Mutating a minibinder against a putative arsenical resistance operon repressor

The target is a putative arsenical resistance operon repressor from Archaeoglobi.

Target sequence: MSLEEWIKADSLEKADEYHKRYNYAVTNPVRRKILRMLDKGRSEEEIMQTLSLSKKQLDYHLKVLEAGFCIERVGERWVVTDAGKIVDKIRG

Starting minibinder sequence: SELDDDLRRLLKLALIYLKYFGYKMSEEDKRQIREIAEKVKGELSDEEKERDIDILVRILRKQMNQ

Co-folded model of the target and the binder:
């Protein structure tokens, strides 16, 4: 459902771009840990402390995850998408 | 259920990869995705869901490592 919506690229070029963004986002083990913590409801502050990340480093990773379709901004918080929820099975 | 959600999510991604990158997937992997897609139209036991999940994970891991 949600995967199909944001991957409704209308061309092979777009599909290839989305694959590359997704793969880049999830290949980094730090970003996979961020996904797990977000999916468990942990705050950004908890994530920074647990993973020893500055605010700037975390913001970078969050933008990469968003561009890779793993998280979405909903109001004031990040929500893990369907694509983000399966990352541990296919990379982990 | 959690198994249903995992199977649905994995199958959706696998079908996207089949649509756009099937030309470079093995015939066996393509056949397995299509078979799972047909099976999920019916009812599956938890054991069948777990087996199908494992199959899709294996195929997707190959795609992600390319």
């Amino acid at each position: 459902m949600s995967l199909e919506e944001w991957i409704k690229a209308d061309s092979l070029e777009k599909a290839d771009e989305y694959h590359k963004r997704y793969n880049y986002a999830v290949t980094n083990p730090v970003r996979r840990k961020i996904l797990r913590m977000l999916d468990k409801g942990r705050s950004e502050e908890e994530i920074m402390q647990t993973l020893s990340l500055s605010k700037k480093q975390l913001d970078y990773h969050l933008k990469v995850l968003e561009a890779g379709f793993c998280i979405e901004r909903v109001g004031e918080r990040w929500v893990v998408t369907d694509a983000g929820k399966i990352v541990d099975k296919i990379r982990g | 259920s959690e198994l249903d959600d995992d199977l649905r999510r994995l199958l959706k991604l696998a079908l996207i990869y089949l649509k756009y990158f099937g030309y470079k997937m093995s015939e066996e992997d393509k056949r397995q995705i299509r078979e799972i897609a047909e099976k999920v139209k019916g009812e599956l036991s938890d054991e069948e869901k777990e087996r199908d999940i494992d199959i899709l994970v294996r195929i997707l891991r190959k795609q992600m490592n390319q």

All structures here, and every gain, loss or lack of change in binding, are computed estimates rather than measurements.

1. With L10F, predicted binding goes down relative to the starting design. Leu10, in the binder's first helix, rests against target Ile86, and the larger phenylalanine also reaches target Lys89 and Ile90. However, binder Asp6 stops packing against Lys89, and binder Tyr23 replaces Tyr20 against target Leu12. The ring may win its new contacts at a neighbor's expense. The starting design remains the current lead.

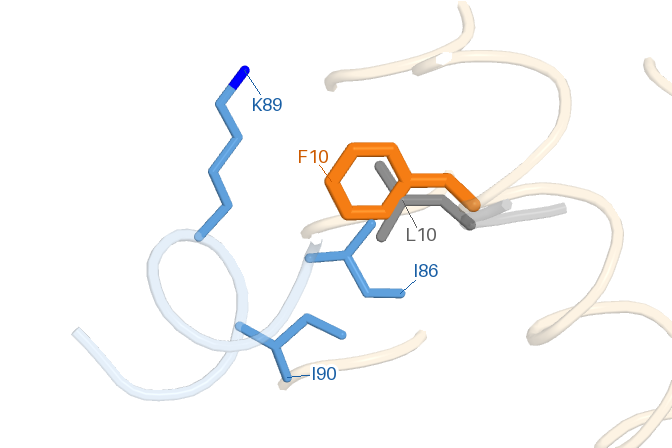
Close-up of L10F, with the old side chain in gray, the new one in orange, and target Ile86, Lys89 and Ile90 in blue. In every panel, a dashed line is a polar contact in that particular model; a bond that most other predictions lack is treated as absent in the text.

2. Candidate Y20F is predicted to enhance affinity. Near the end of the first helix, binder Tyr20 hydrogen-bonds to the backbone of target Ala9 and touches target Leu12 and Ala15. Phenylalanine gives up that bond, keeps both contacts, and adds packing against target Ile7 and Ala9. These side chains are all nonpolar, so the patch probably suits a plain ring better than one with a hydroxyl. Y20F is carried forward in the current lead.

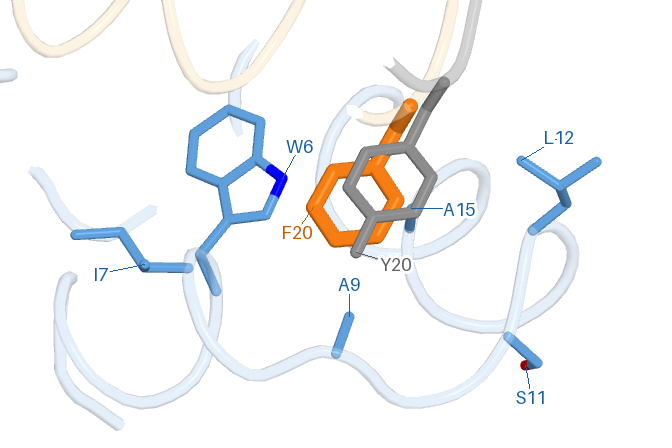
Close-up of Y20F among target Ile7, Ala9, Leu12 and Ala15.

3. The modelled interaction between the target and the D6E candidate is essentially unaffected. Binder Asp6, early in the first helix, both packs against target Lys89 and forms a salt bridge with it. Glutamate, longer by one methylene group, keeps the packing but loses the bridge, which suggests that this charge pair contributes little. The current lead keeps Asp6.

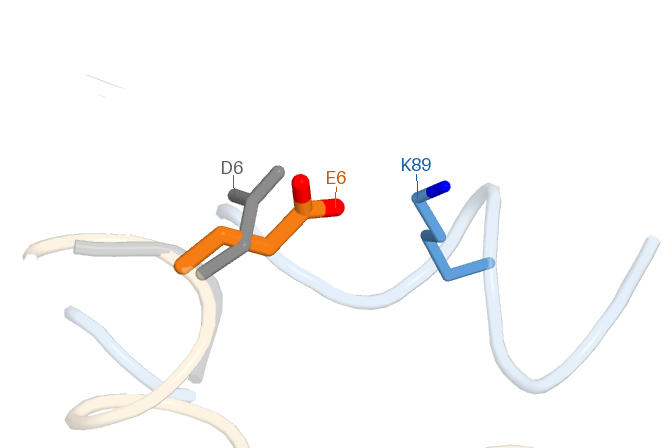
Close-up of D6E beside target Lys89.

4. Relative to the current lead, which now carries Y20F, L10F makes a poorer predicted binder. Phenylalanine again extends the contact from target Ile86 to Lys89 and Ile90, while binder Asp6 loses both its packing and its salt bridge with Lys89. Since D6E loses that bridge without penalty, crowding around the lysine is the likelier cause. Leu10 stays.

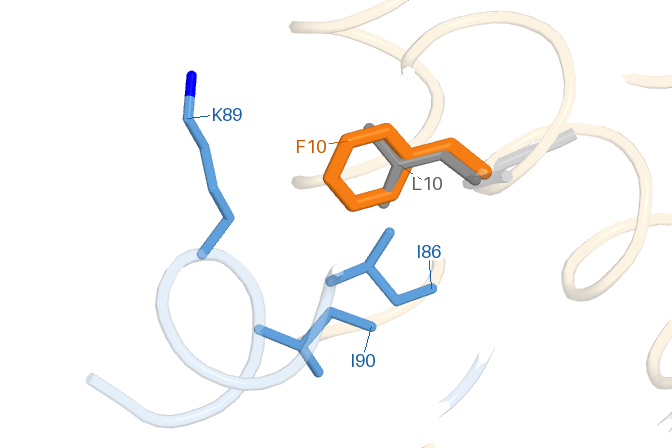
Close-up of L10F with target Ile86, Lys89 and Ile90.

5. With D6P included, the binder is expected to fall far short of the current lead. Proline still touches target Lys89 but cannot form a salt bridge, and binder Arg8 also loses its bridge to target Asp82. Proline lacks a backbone amide hydrogen and restricts the chain's geometry, so it may distort the start of the first helix and misplace nearby side chains. The mutation is dropped.

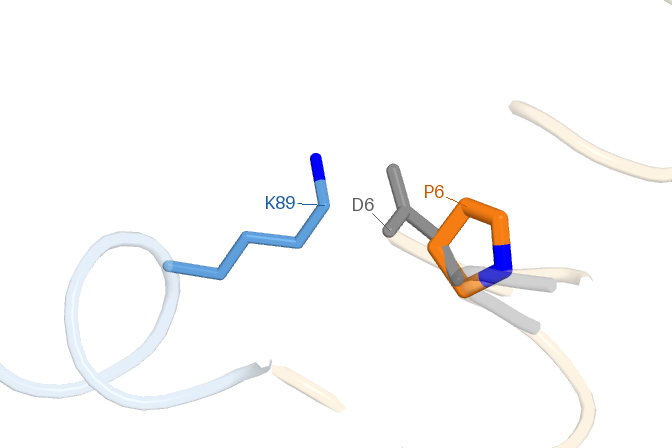
Close-up of D6P beside target Lys89.

6. Carrying Y17K, the binder is predicted to engage the target far less readily. Binder Tyr17, in the first helix, lies against target Trp6 and His19 and hydrogen-bonds to the histidine. Lysine preserves both interactions with His19 but loses Trp6, and binder Phe20 comes away from target Ile7. A hydrogen bond from a flexible chain apparently cannot replace the broad surface of an aromatic ring. Tyr17 is retained.

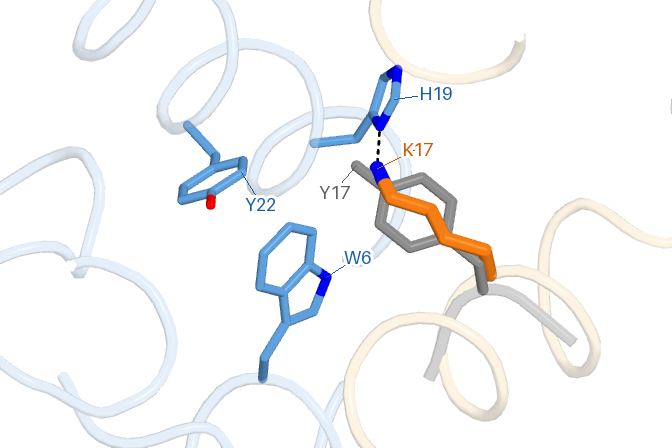
Close-up of Y17K with target Trp6, His19 and Tyr22.

7. With R9M, predicted binding drops sharply. Binder Arg9, in the first helix, packs along target Asp82, Lys85 and Ile86 and forms a salt bridge with Asp82. Methionine removes a positive charge from beside Lys85, but forfeits that contact and the bridge. Binder Arg8, Leu13 and Tyr17 also lose their interactions with target Asp82, Ile86 and Trp6, respectively. A new hydrogen bond from binder Arg61 to the backbone of target Ile90 seems to be poor compensation, and Arg9 stays.

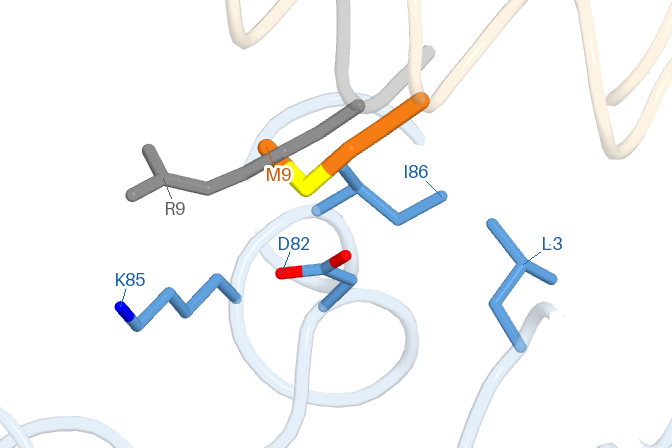
Close-up of R9M with target Leu3, Asp82, Lys85 and Ile86.

8. Candidate Y17T is computed to lower affinity greatly. Where binder Tyr17 spans target Trp6 and His19, the short threonine only grazes His19 and makes no hydrogen bond to it. Binder Leu13 also parts from target Tyr22, and binder Phe20 from target Ile7. Together with Y17K, this suggests that the position needs the reach and width of a ring. The current lead is unchanged.

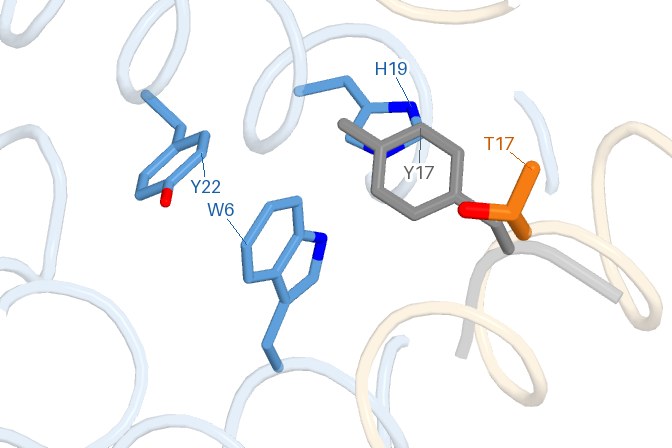
Close-up of Y17T with target Trp6, His19 and Tyr22.

9. The modelled interaction between the target and the R9K candidate suffers badly. Lysine keeps the positive charge and the packing against target Asp82, Lys85 and Ile86, and binder Arg61 gains a hydrogen bond to the backbone of target Ile90. What disappears is the salt bridge from position 9 to Asp82, as with methionine. Arginine's longer reach and forked guanidinium group probably make that pairing possible where charge alone does not. The current lead keeps Arg9.

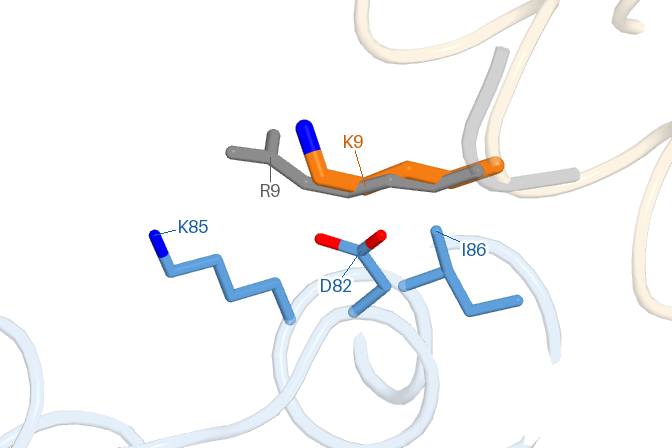
Close-up of R9K with target Asp82, Lys85 and Ile86.

10. Relative to the current lead, F21Y makes a better predicted binder. Binder Phe21, late in the first helix, contacts target Ala15, Asp16 and His19. Tyrosine instead hydrogen-bonds to Asp16 and the backbone of Ala15, and takes over the contact with target Leu12 from binder Phe20. Unlike at position 20, a hydroxyl seems to pay its way here, perhaps because it finds an acidic side chain as well as backbone. The current lead becomes Y20F+F21Y.

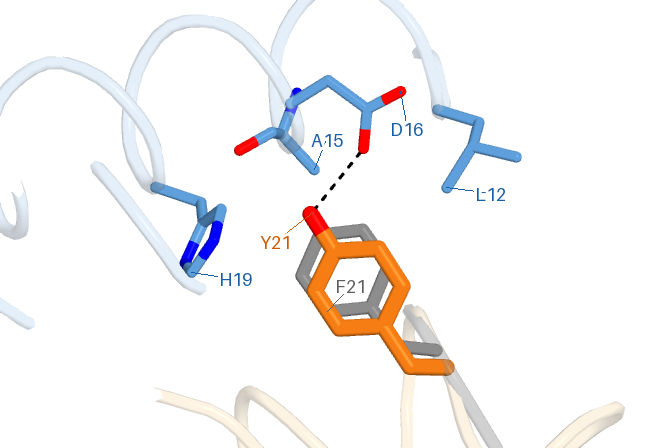
Close-up of F21Y among target Leu12, Ala15, Asp16 and His19.

11. With I16Y included, the binder is expected to underperform the current lead by a wide margin. Binder Ile16, in the first helix, sits against target Leu3, Trp6 and Ile7. Tyrosine trades Leu3 for target Ala15 and hydrogen-bonds to Trp6 and the Ala15 backbone, while binder Phe20 gains target Ser11 and Leu12. Yet binder Leu13 loses target Tyr22, binder Tyr17 loses Trp6, and binder Lys19 loses its hydrogen bond to the Ile7 backbone. The bulky ring probably displaces its neighbors, and it is not kept.

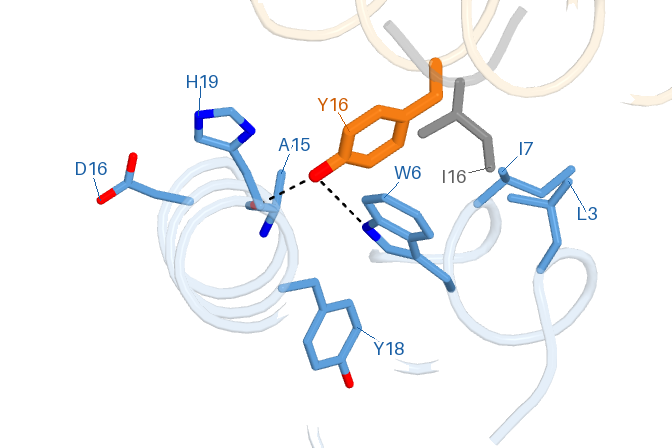
Close-up of I16Y with target residues including Leu3, Trp6, Ile7 and Ala15.

12. Carrying I16L, the binder is predicted to engage the target much as before. Leucine holds on to target Trp6 and Ile7 but not Leu3. Binder Lys12 also leaves Leu3 and binder Phe20 leaves Ile7, while binder Tyr21 gains a hydrogen bond to the backbone of target Asp16. The site appears to tolerate a change of shape in an aliphatic side chain of equal size. The current lead keeps Ile16.

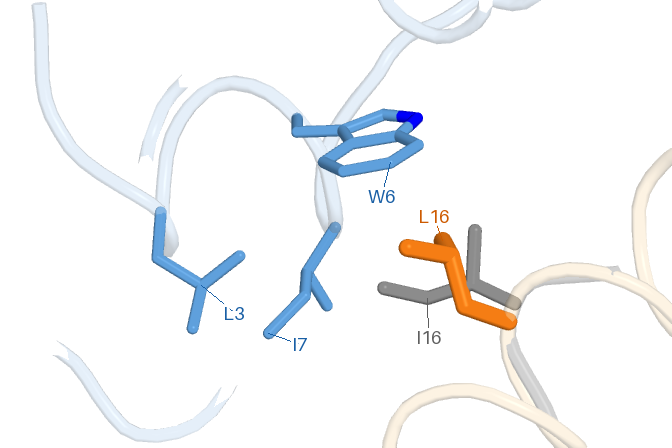
Close-up of I16L with target Leu3, Trp6 and Ile7.

13. When L10F is added to Y20F+F21Y, predicted binding goes down. Phenylalanine once more covers target Lys89 and Ile90 as well as Ile86, and binder Asp6 once more loses its packing and salt bridge with Lys89. The mutations at the far end of the helix apparently do nothing to relieve this local competition. Leu10 remains.

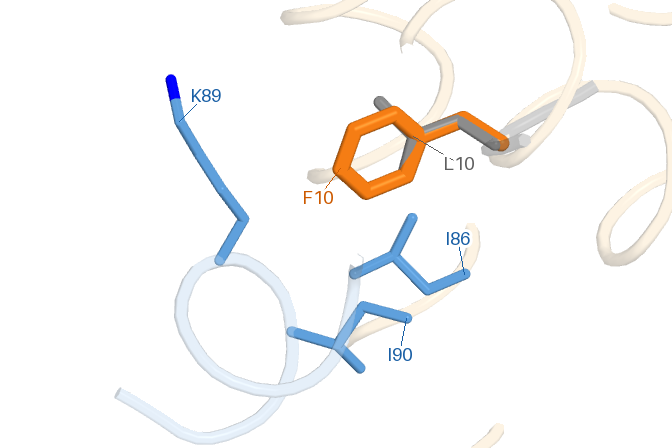
Close-up of L10F beside target Ile86, Lys89 and Ile90.

14. Candidate D6W is predicted to lower affinity. Tryptophan keeps binder Asp6's contact with target Lys89, loses the salt bridge, and spreads onto target Lys85 and Ile86. Because the bridge seems dispensable in D6E, the contacts do not readily explain the decline, although so large a ring may fit awkwardly here. The mutation is set aside.

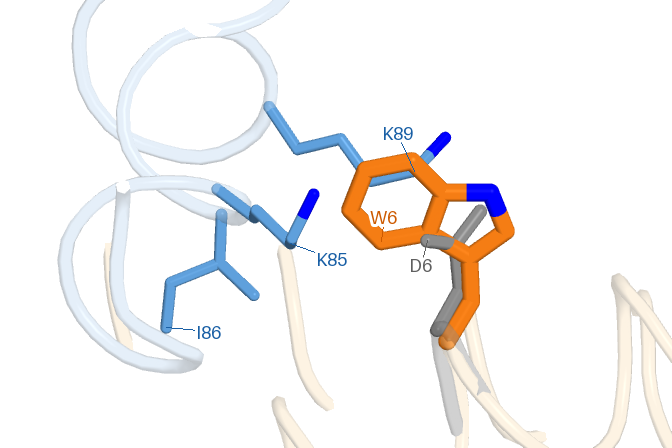
Close-up of D6W with target Lys85, Ile86 and Lys89.

15. The modelled interaction between the target and the F20R candidate suffers. Binder Phe20 lies against target Ile7, Ala9 and Ala15; arginine keeps the alanine contacts, gives up packing with Ile7, and hydrogen-bonds to the backbone of Ile7 and Ala9. Binder Tyr21 shifts toward target Trp6, Ala15 and His19, losing target Leu12 and its bond to Asp16, and binder Leu13 loses target Ile86. As with Tyr20, backbone hydrogen bonds seem worth less here than a wholly nonpolar side chain. Phe20 stays.

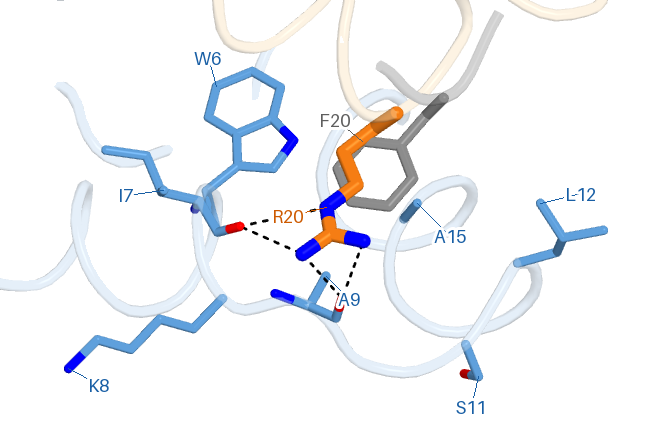
Close-up of F20R with target residues including Ile7, Ala9, Leu12 and Ala15.

16. Relative to the current lead, L13M makes a better predicted binder. Binder Leu13, midway along the first helix, touches target Trp6, Tyr22 and Ile86. Methionine keeps these and adds target Leu3 and Ala83, although binder Ile16 relinquishes Leu3. The longer, unbranched chain can probably thread further into this largely hydrophobic site without the bulk of a ring. The current lead becomes L13M+Y20F+F21Y.

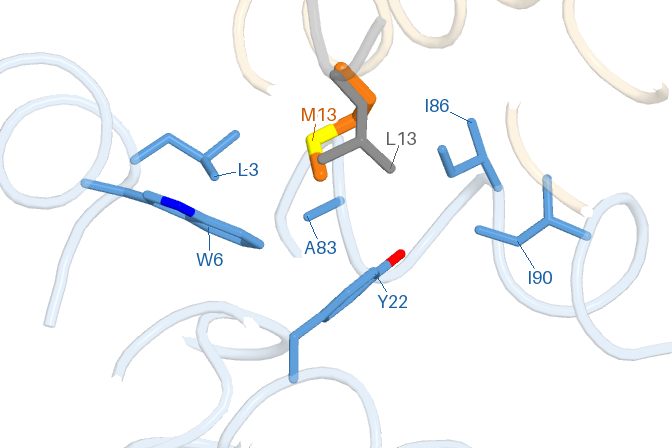
Close-up of L13M among target Leu3, Trp6, Tyr22, Ala83 and Ile86.

17. With R9K included, the binder is expected to trail the updated current lead by a wide margin. Lysine again matches arginine's packing against target Asp82, Lys85 and Ile86 without forming its salt bridge. This time binder Arg8 loses its bridge to Asp82 too, while binder Phe20 gains contact with target Leu12. The repeated penalty strengthens the inference that Arg9's pairing with Asp82 matters, and the arginine stays.

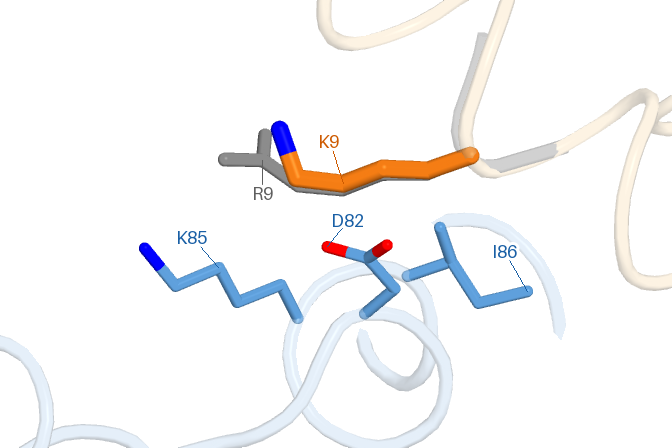
Close-up of R9K beside target Asp82, Lys85 and Ile86.

18. Carrying I16F, the binder is predicted to engage the target less readily. Phenylalanine keeps binder Ile16's contacts with target Trp6 and Ile7 and adds Ala15. Binder Phe20 gains target Ser11 and Leu12, and binder Lys12 switches its salt bridge from target Asp82 to Glu4. As with I16Y, binder Tyr17 loses Trp6 and binder Lys19 loses its bond to the Ile7 backbone, which points to ring bulk as the shared problem. Ile16 is retained.

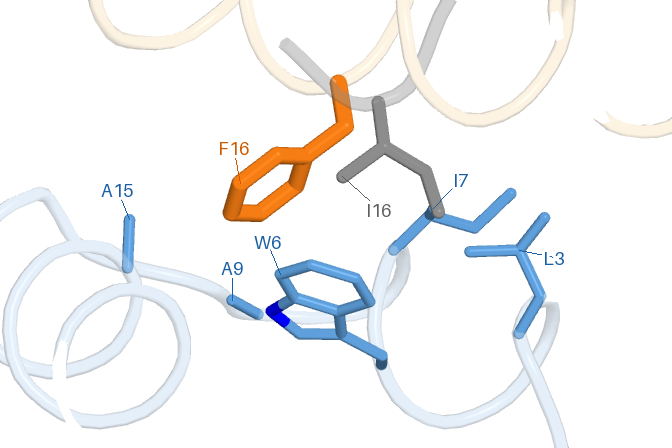
Close-up of I16F with target Leu3, Trp6, Ile7, Ala9 and Ala15.

The best design overall is L13M+Y20F+F21Y. It is predicted to bind far better than the starting design, and its interface is modelled with confidence.

Final sequence: SELDDDLRRLLKMALIYLKFYGYKMSEEDKRQIREIAEKVKGELSDEEKERDIDILVRILRKQMNQ

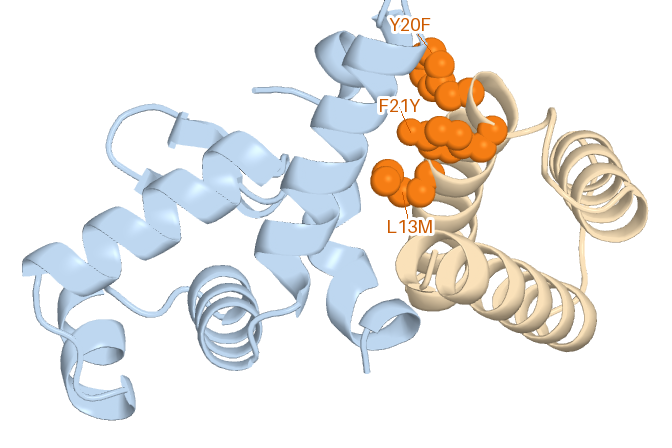
The whole final complex, with the target in pale blue, the binder in pale orange, and the side chains changed by L13M+Y20F+F21Y as orange spheres.

For this target, the predictions favor a binder whose first helix presents a closely fitted nonpolar face with specific polar partners at either end. At one end, position 9 calls for arginine, which bridges to target Asp82. In the middle, flexible methionine suits position 13, between target Leu3, Trp6, Tyr22, Ala83 and Ile86, flanked by leucine at 10 and isoleucine or leucine at 16. Position 17 favors tyrosine, spanning target Trp6 and His19. At the other end, position 20 favors phenylalanine against target Ala9 and Ala15, and position 21 a tyrosine that hydrogen-bonds to target Asp16. In the binder's third helix, Val57, Leu60, Arg61 and Met64 complete the interface around target Lys89 and Ile90, though their preferences are untested.

The predictions disfavor proline or tryptophan at binder position 6, lysine or methionine at 9, aromatic rings at 10 and 16, loss of the ring at 17, and polar tips at 20. A larger side chain often adds contacts of its own while removing those of its neighbors, so each mutation is best judged by its modelled effect on the whole interface.